Designing a minibinder against a HIT domain-containing protein

This site on a eukaryotic HIT domain-containing protein poses a mixed chemical problem: aromatic and aliphatic side chains that favor burial lie among histidines, charged groups and exposed backbone that need polar partners. The starting binder, 89 residues long, meets it mainly with beta strands.

Target sequence: MLLAGEIPSMKLTETEKLYAFLDINPLSKGHSLVIPKYHGEKLHDVPDDYLADAMVMAKKIAIATGATDYNILQVVPHVHFHVIPKPSASDEEGLVIGWPQKTGLQDELKKLCEDIKSKL

Starting binder: GYVSEVVDDDGEFIIDVPEEQYGGATVWFILIYRRNDDLSDPGNPYELVEVYQLETEYLENEEEIDAALEEVLEVAKELAREVIAEERQ

A model of the two together, with the target as the first chain:
Amino acid sequence: MLLAGEIPSMKLTETEKLYAFLDINPLSKGHSLVIPKYHGEKLHDVPDDYLADAMVMAKKIAIATGATDYNILQVVPHVHFHVIPKPSASDEEGLVIGWPQKTGLQDELKKLCEDIKSKL
Amino acid sequence: GYVSEVVDDDGEFIIDVPEEQYGGATVWFILIYRRNDDLSDPGNPYELVEVYQLETEYLENEEEIDAALEEVLEVAKELAREVIAEERQ
Repeated sequence: MLLAGEIPSMKLTETEKLYAFLDINPLSKGHSLVIPKYHGEKLHDVPDDYLADAMVMAKKIAIATGATDYNILQVVPHVHFHVIPKPSASDEEGLVIGWPQKTGLQDELKKLCEDIKSKL
Repeated sequence: GYVSEVVDDDGEFIIDVPEEQYGGATVWFILIYRRNDDLSDPGNPYELVEVYQLETEYLENEEEIDAALEEVLEVAKELAREVIAEERQ
């Protein structure tokens, strides 16, 4: 429960809309963050043009790390996108999704599908 | 969680402190925003200017996370004050 220590970010690049930096305790070599400069709590609170730029930057960073495979994640509030290169072509890599799978009942899936479609 | 908090008397800076769990640890980001005095962007009153990262041991429940947050917030406030001092030089 002791803090590992605070470290200033290793800035990769900065644009009018984005701040990007290297994760100092990475899951893999090249693990990076892309953060919209817009002060927003949730993904849906951030203007679309910031999000579009963020995804393009995440791609550019992933390519720059030399990774051919990678994950892009947004998980918790105060929007920040992880860019996580797959560690190697060999096995043992891959993000573990800890939520248990559930069996989808067909009738419930159809109802949910139509509901979601009606709101797009 | 997260916390947003005003760092200085004039409301020029705020911090956000999100936390998440990965790599066998709880990871905290400290996001420092400065008030945007440029009227050309009235829809975004604060702009991100600096980021720090901290790591604690993996915390399993909200009680532990809340307790650690108090410590992280004190660190975040100190770092924000350093940023403010550097900008005012």

All structures and outcomes here are computational predictions, and none comes from an assay. Each variant is compared with the template, the best design so far. Mutated residues are the binder's, and the residues they contact are the target's.

1. p.Leu79Pro replaces a helical leucine resting against target Glu6. The predicted binding verdict is neutral, and the template stays. Proline makes no lasting contact, suggesting that this one is dispensable.

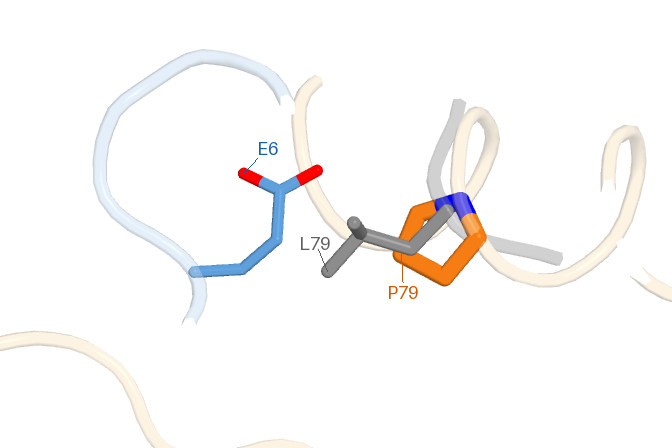
p.Leu79Pro near Glu6, with the old side chain gray, the new one orange and target residues blue. Dashes in these pictures mark polar contacts in a single prediction; the text counts only contacts that most of the models share.

2. p.Glu50Arg reverses a charge on strand 4 that only grazes target Ser9 and Tyr19. In the model, it looks like a wash and is dropped. Arginine finds no steady partner, so charge probably matters little here.

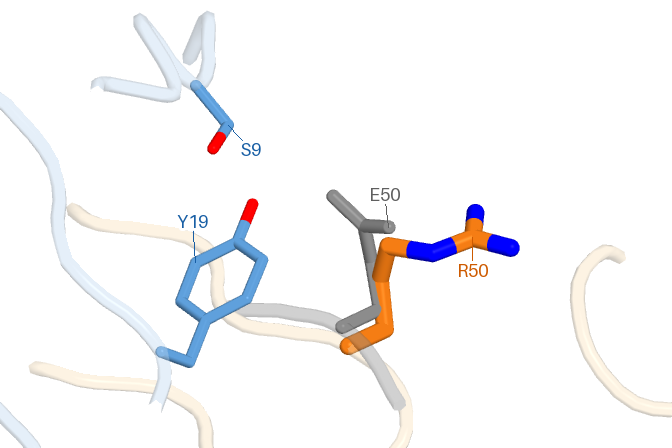
p.Glu50Arg near target Ser9 and Tyr19.

3. p.Ile14Val/p.Glu20Ala/p.Leu48Val shortens three side chains. Ile14 touches target His39, Glu20 hydrogen-bonds to His80 and His82, and Leu48 lies against Tyr19, Ile35 and Lys37. This binder is predicted to bind less tightly and is set aside. Val14 hardly reaches His39, alanine loses the histidine bonds, and Val48 gives up Ile35 and the backbone pairing with Lys37. Any of these losses could be responsible.

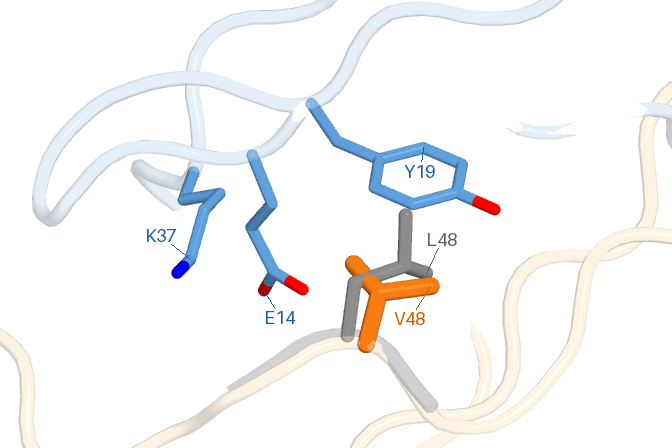
p.Leu48Val with target Glu14, Tyr19 and Lys37, the old binder laid onto the new pose.

4. p.Glu19Phe/p.Tyr52Ser/p.Gln53Phe alters a glutamate skimming target Val76, a tyrosine against Pro8, and a glutamine hydrogen-bonded to Asp23 and the backbone of Ile7 and Ile24. The computed verdict is strongly unfavorable, and the template stays. No reliable complex emerges. Phenylalanine cannot make glutamine's side-chain hydrogen bonds, a plausible but unisolated cause.

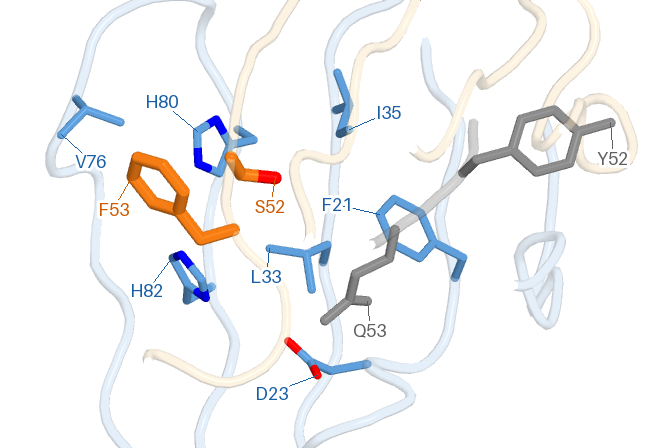
p.Gln53Phe and p.Tyr52Ser laid onto the earlier pose, with target residues including Phe21, Asp23 and Ile35.

5. p.Glu55Asp shortens an acid that hydrogen-bonds to target Asn25. Predicted binding is about level, so the template is unchanged. Aspartate loses Asn25 and only brushes Gly5, implying that the bond contributes little.

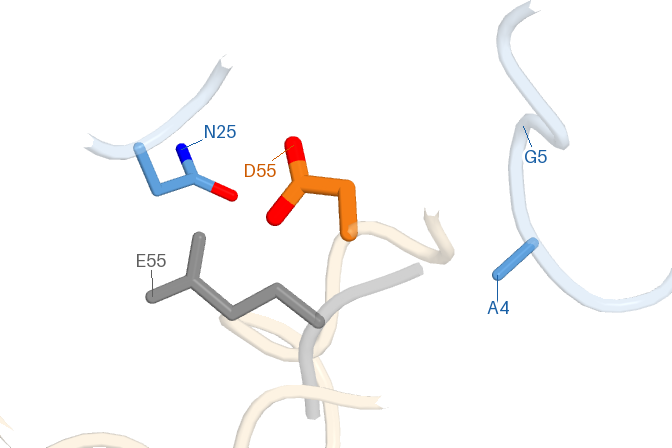
p.Glu55Asp with target Ala4, Gly5 and Asn25.

6. p.Tyr22Val/p.Tyr52His replaces two tyrosines. Tyr22 hydrogen-bonds to target Asp23 and touches Leu27, His31 and His82, while Tyr52 meets Pro8. Binding is expected to weaken, and the pair is discarded. His52 keeps Pro8 and adds a bond to Glu6, but Val22 retains only Leu27. Binder Gln53 also loses Asp23, and binder Glu20 now lies near that like charge. Leaving Asp23 without these donors may be the cost.

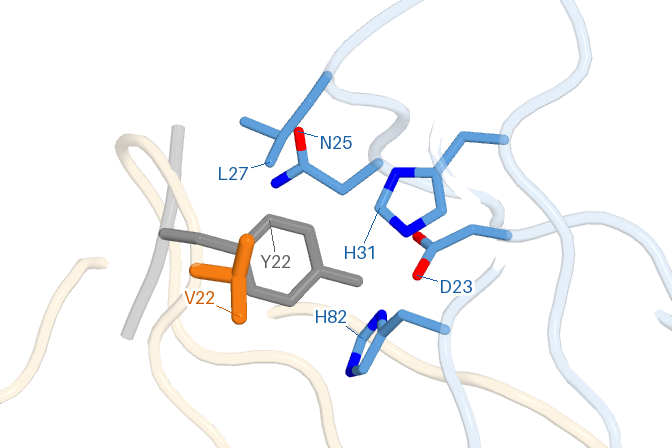
p.Tyr22Val with target Asp23, Asn25, Leu27, His31 and His82.

7. p.Asn44Asp puts a charge on a loop residue lying against target Tyr38. The predicted verdict is favorable, and this becomes the template. Asp44 now contacts His39 and hydrogen-bonds to it. A carboxylate is a good acceptor for an imidazole NH, which probably explains the gain from this lone mutation.

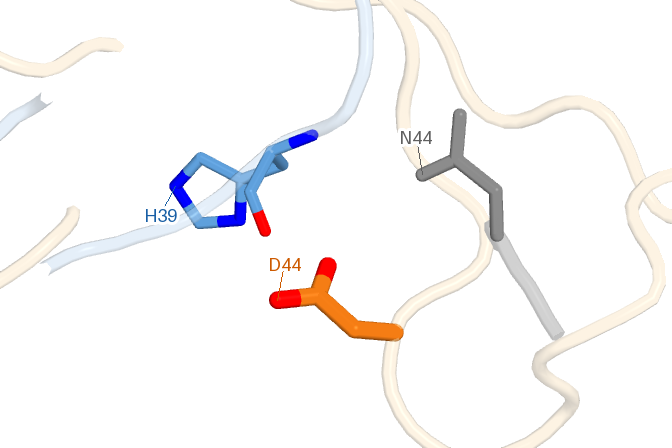
p.Asn44Asp with target His39, the old binder laid onto the new pose.

8. p.Val27Ile enlarges a strand 3 residue with no stable target contact. Honestly, the prediction looks like a wash, and valine stays. Isoleucine reaches Asn25, but a methyl against a polar residue apparently earns little.

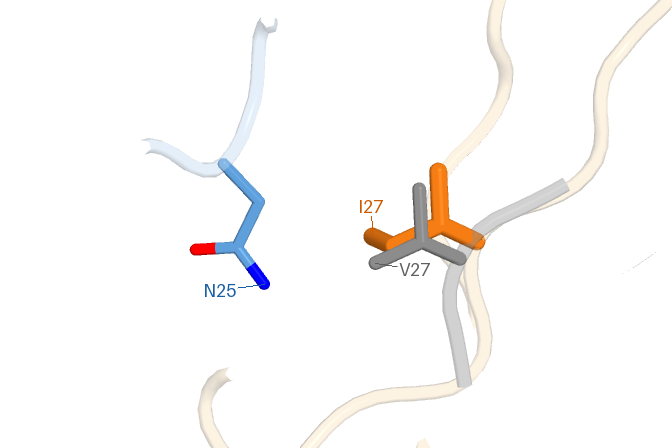
p.Val27Ile beside target Asn25.

9. p.Asp16Met/p.Leu48Arg replaces an acid bonded to target His39 and His78, and the leucine against Tyr19, Ile35 and Lys37. The variant is predicted to bind far less tightly and is dropped. The model cannot place it with confidence. Methionine lacks the carboxylate, and arginine would bring positive charge to a partly nonpolar patch beside a lysine, so either could be at fault.

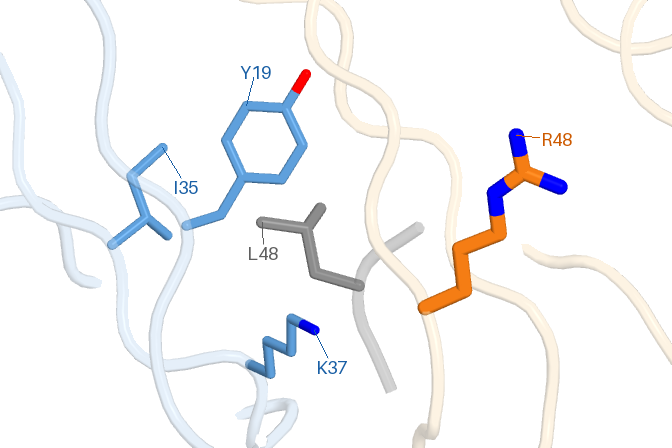
p.Leu48Arg laid onto the earlier pose, with target Tyr19, Ile35 and Lys37.

10. p.Glu19Asp/p.Glu71Ser trims one glutamate grazing target Val76 and another, on helix 2, bonded to the backbone of Leu2. The computed verdict is neutral, leaving the template in place. Asp19 remains marginal and Ser71 lets go of the target, so the Leu2 bond seems expendable.

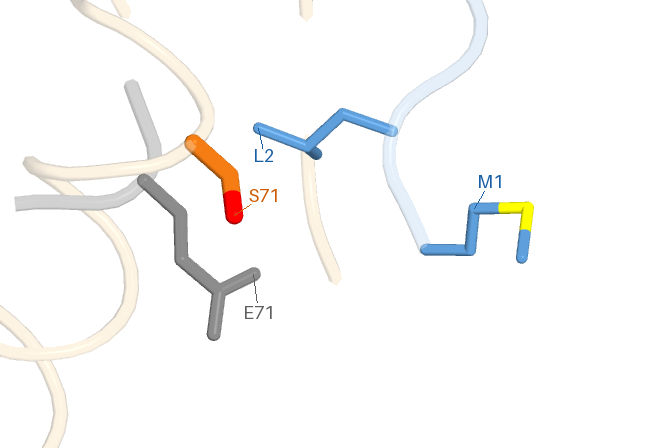
p.Glu71Ser near target Met1 and Leu2.

11. p.Ile14Val/p.Val51Ile changes the isoleucine against target His39 and a valine that pairs with the Ser9 backbone and touches Tyr19 and Phe21. In the model, this is a step backward and is not kept. Ile51 adds Ile35 but loses the Ser9 bonding, while Val14 again withdraws from His39. The extra bulk may disturb strand pairing, though p.Ile14Val, shared with variant 3, is also suspect.

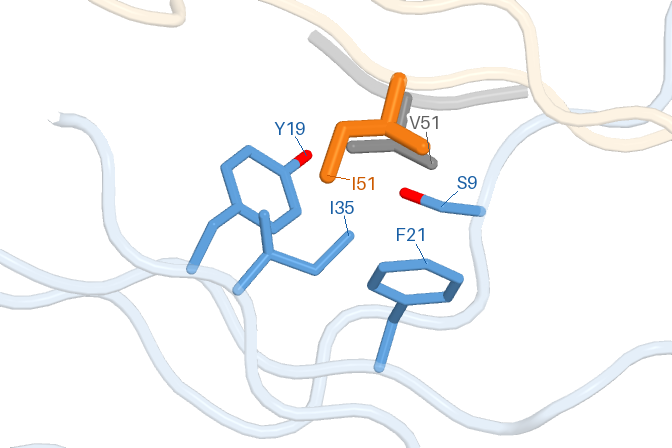
p.Val51Ile with target Ser9, Tyr19, Phe21 and Ile35.

12. p.Pro42Leu/p.Val49Ile changes a helix 1 proline with no lasting target contact and a valine skimming target Tyr19. Tighter binding is predicted, and both mutations enter the template. Leu42 settles against Tyr38 and Pro47, and it and binder Asp44 each gain a backbone hydrogen bond with Tyr38. Ile49 stays peripheral. Leucine's nonpolar reach is the likelier cause, although neither mutation is tested alone.

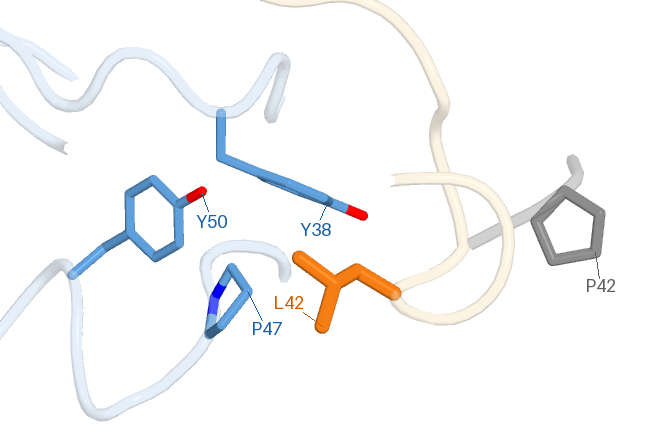
p.Pro42Leu with target Tyr38, Pro47 and Tyr50, the old binder laid onto the new pose.

13. p.Ser4His/p.Phe29Asp/p.Glu55Ile alters a serine grazing target His39, a ring against Phe21 and Leu33, and the glutamate bonded to Asn25. The predicted verdict is neutral, so none is kept. His4 stays marginal, Asp29 hydrogen-bonds to His80, and Ile55 leans on Ile24 and Asn25. These new contacts may offset the lost aromatic packing.

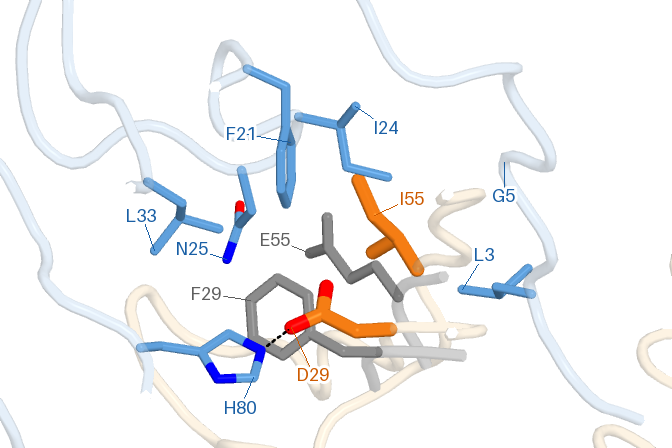
p.Glu55Ile and p.Phe29Asp with target residues including Phe21, Ile24, Asn25, Leu33 and His80.

14. p.Pro18Asp/p.Gln21Asn/p.Tyr22Arg reworks strand 2, where Pro18 touches target His78, Gln21 has no steady partner, and Tyr22 bonds to Asp23 amid Leu27, His31 and His82. The modelled result is an improvement, and all three carry forward. Arg22 forms a salt bridge with Asp23 and hydrogen-bonds to the Asn25 backbone. Asp18 keeps His78, which binder Asp16 releases, and Asn21 remains free. Charge pairing plausibly outweighs the lost ring contacts, but arginine's share is not isolated.

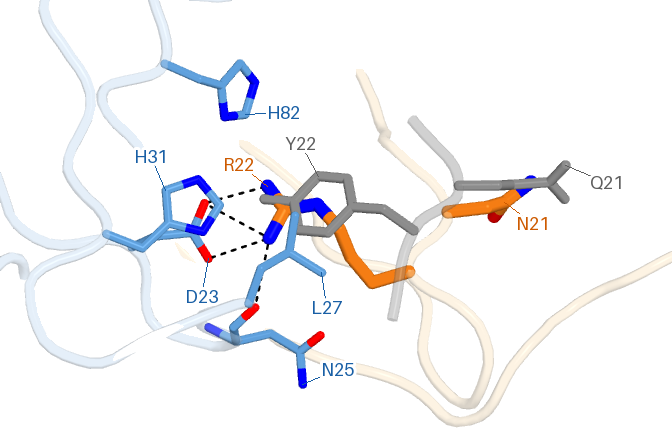
p.Tyr22Arg and p.Gln21Asn with target Asp23, Asn25, Leu27, His31 and His82.

15. p.Asn36Asp charges a loop residue that makes no consistent target contact. The variant is expected to bind about as tightly as the template, which stays. Aspartate also finds no partner, suggesting that added acid alone is not enough.

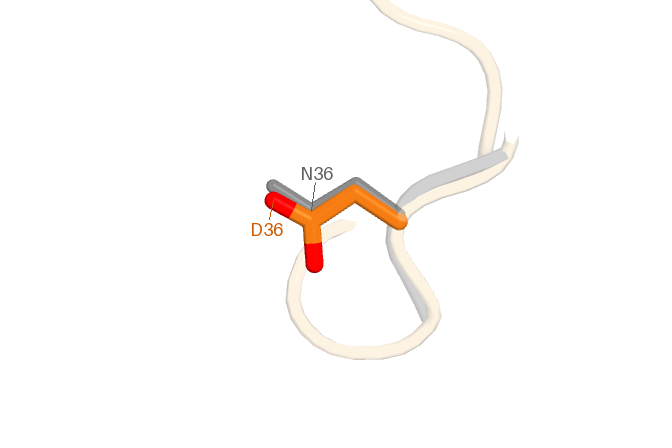
p.Asn36Asp, with no target residue close enough to draw.

16. p.Tyr52Phe removes the hydroxyl from a ring now resting against target Ile7. The computed verdict is neutral, and tyrosine stays. Phenylalanine touches Ile7 and Pro8, so the hydroxyl appears unnecessary.

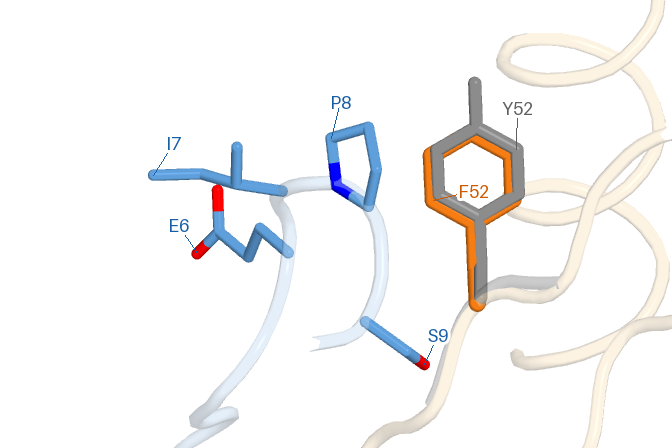
p.Tyr52Phe with target Glu6, Ile7, Pro8 and Ser9.

17. p.Tyr33Met/p.Asp44Glu/p.Leu48His changes a tyrosine against target His39, the aspartate bonded to Tyr38 and His39, and the leucine against Tyr19, Ile35 and Lys37. The prediction is a large step backward, and the template holds. Met33 keeps His39, but Glu44 loses its hydrogen bonds. His48 bonds to His39 and the Pro36 backbone while abandoning Tyr19 and Ile35. Probably the longer acid fits poorly, the polar ring cannot replace leucine's packing, or both.

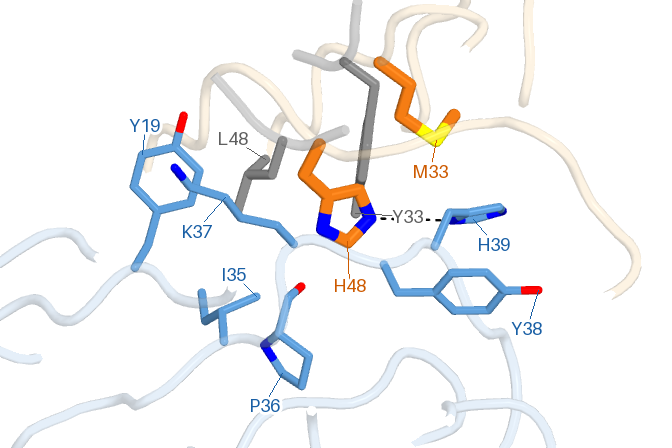
p.Leu48His and p.Tyr33Met with target Tyr19, Ile35, Pro36, Lys37, Tyr38 and His39.

18. p.Asp18Ser/p.Leu42Trp/p.Val75Met alters the aspartate against target His78, the leucine among Tyr38, Pro47 and Tyr50, and a valine brushing Leu2. Weaker binding is predicted, so the template remains. Met75 gains Leu3, but Ser18 scarcely reaches His78 and Trp42 has no stable contact. The indole may be too large for leucine's niche, though serine could share the blame.

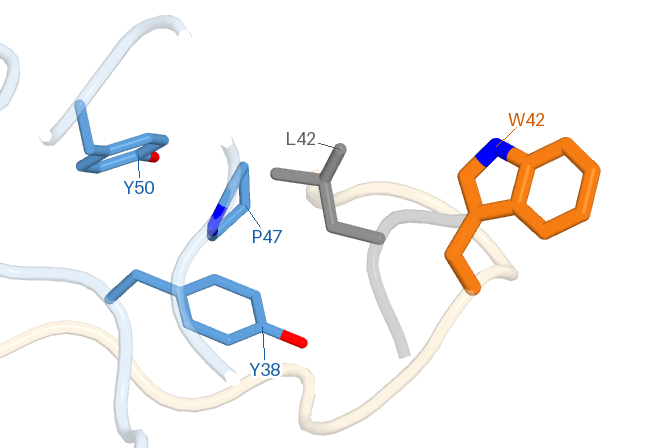
p.Leu42Trp with target Tyr38, Pro47 and Tyr50.

The best design overall is variant 14, carrying p.Pro18Asp/p.Gln21Asn/p.Tyr22Arg/p.Pro42Leu/p.Asn44Asp/p.Val49Ile. It is predicted to bind far better than the start, with a confidently modelled interface.

Final binder: GYVSEVVDDDGEFIIDVDEENRGGATVWFILIYRRNDDLSDLGDPYELIEVYQLETEYLENEEEIDAALEEVLEVAKELAREVIAEERQ

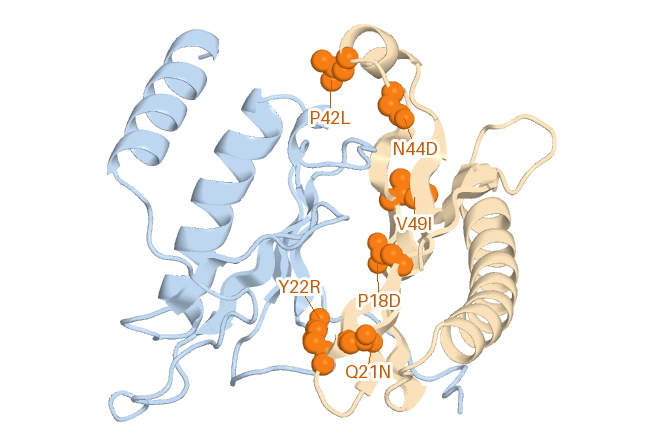
The final complex, with the target pale blue, the binder pale orange and side chains that differ from the start as orange spheres.

The predictions favor a binder that meets the target's histidines with acids: Asp44 and Asp16 at His39, and Glu20 at His80 and His82. Of these, only Asp44 is supported by a single mutation. Target Asp23 seems to want a long donor at binder position 22, with arginine the best tried, while binder Gln53 bonds to the neighboring target backbone.

The favored nonpolar contacts are medium-sized aliphatics: binder Leu42 against target Tyr38, Pro47 and Tyr50, Leu48 against Tyr19 and Ile35, Val51 against Tyr19 and Phe21, and Ile14 against His39. Leu48 and Val51 also make backbone hydrogen bonds, with target Lys37 and Ser9 respectively. Binder positions 36, 50, 55, 71 and 79 tolerate the mutations tried.

The predictions argue against replacing Leu48, shortening Ile14, lengthening Asp44, placing tryptophan at 42, or stripping the polar groups from binder positions 16, 20, 22 and 53. Each warning comes from combined mutations, so the blame on any one residue remains an inference.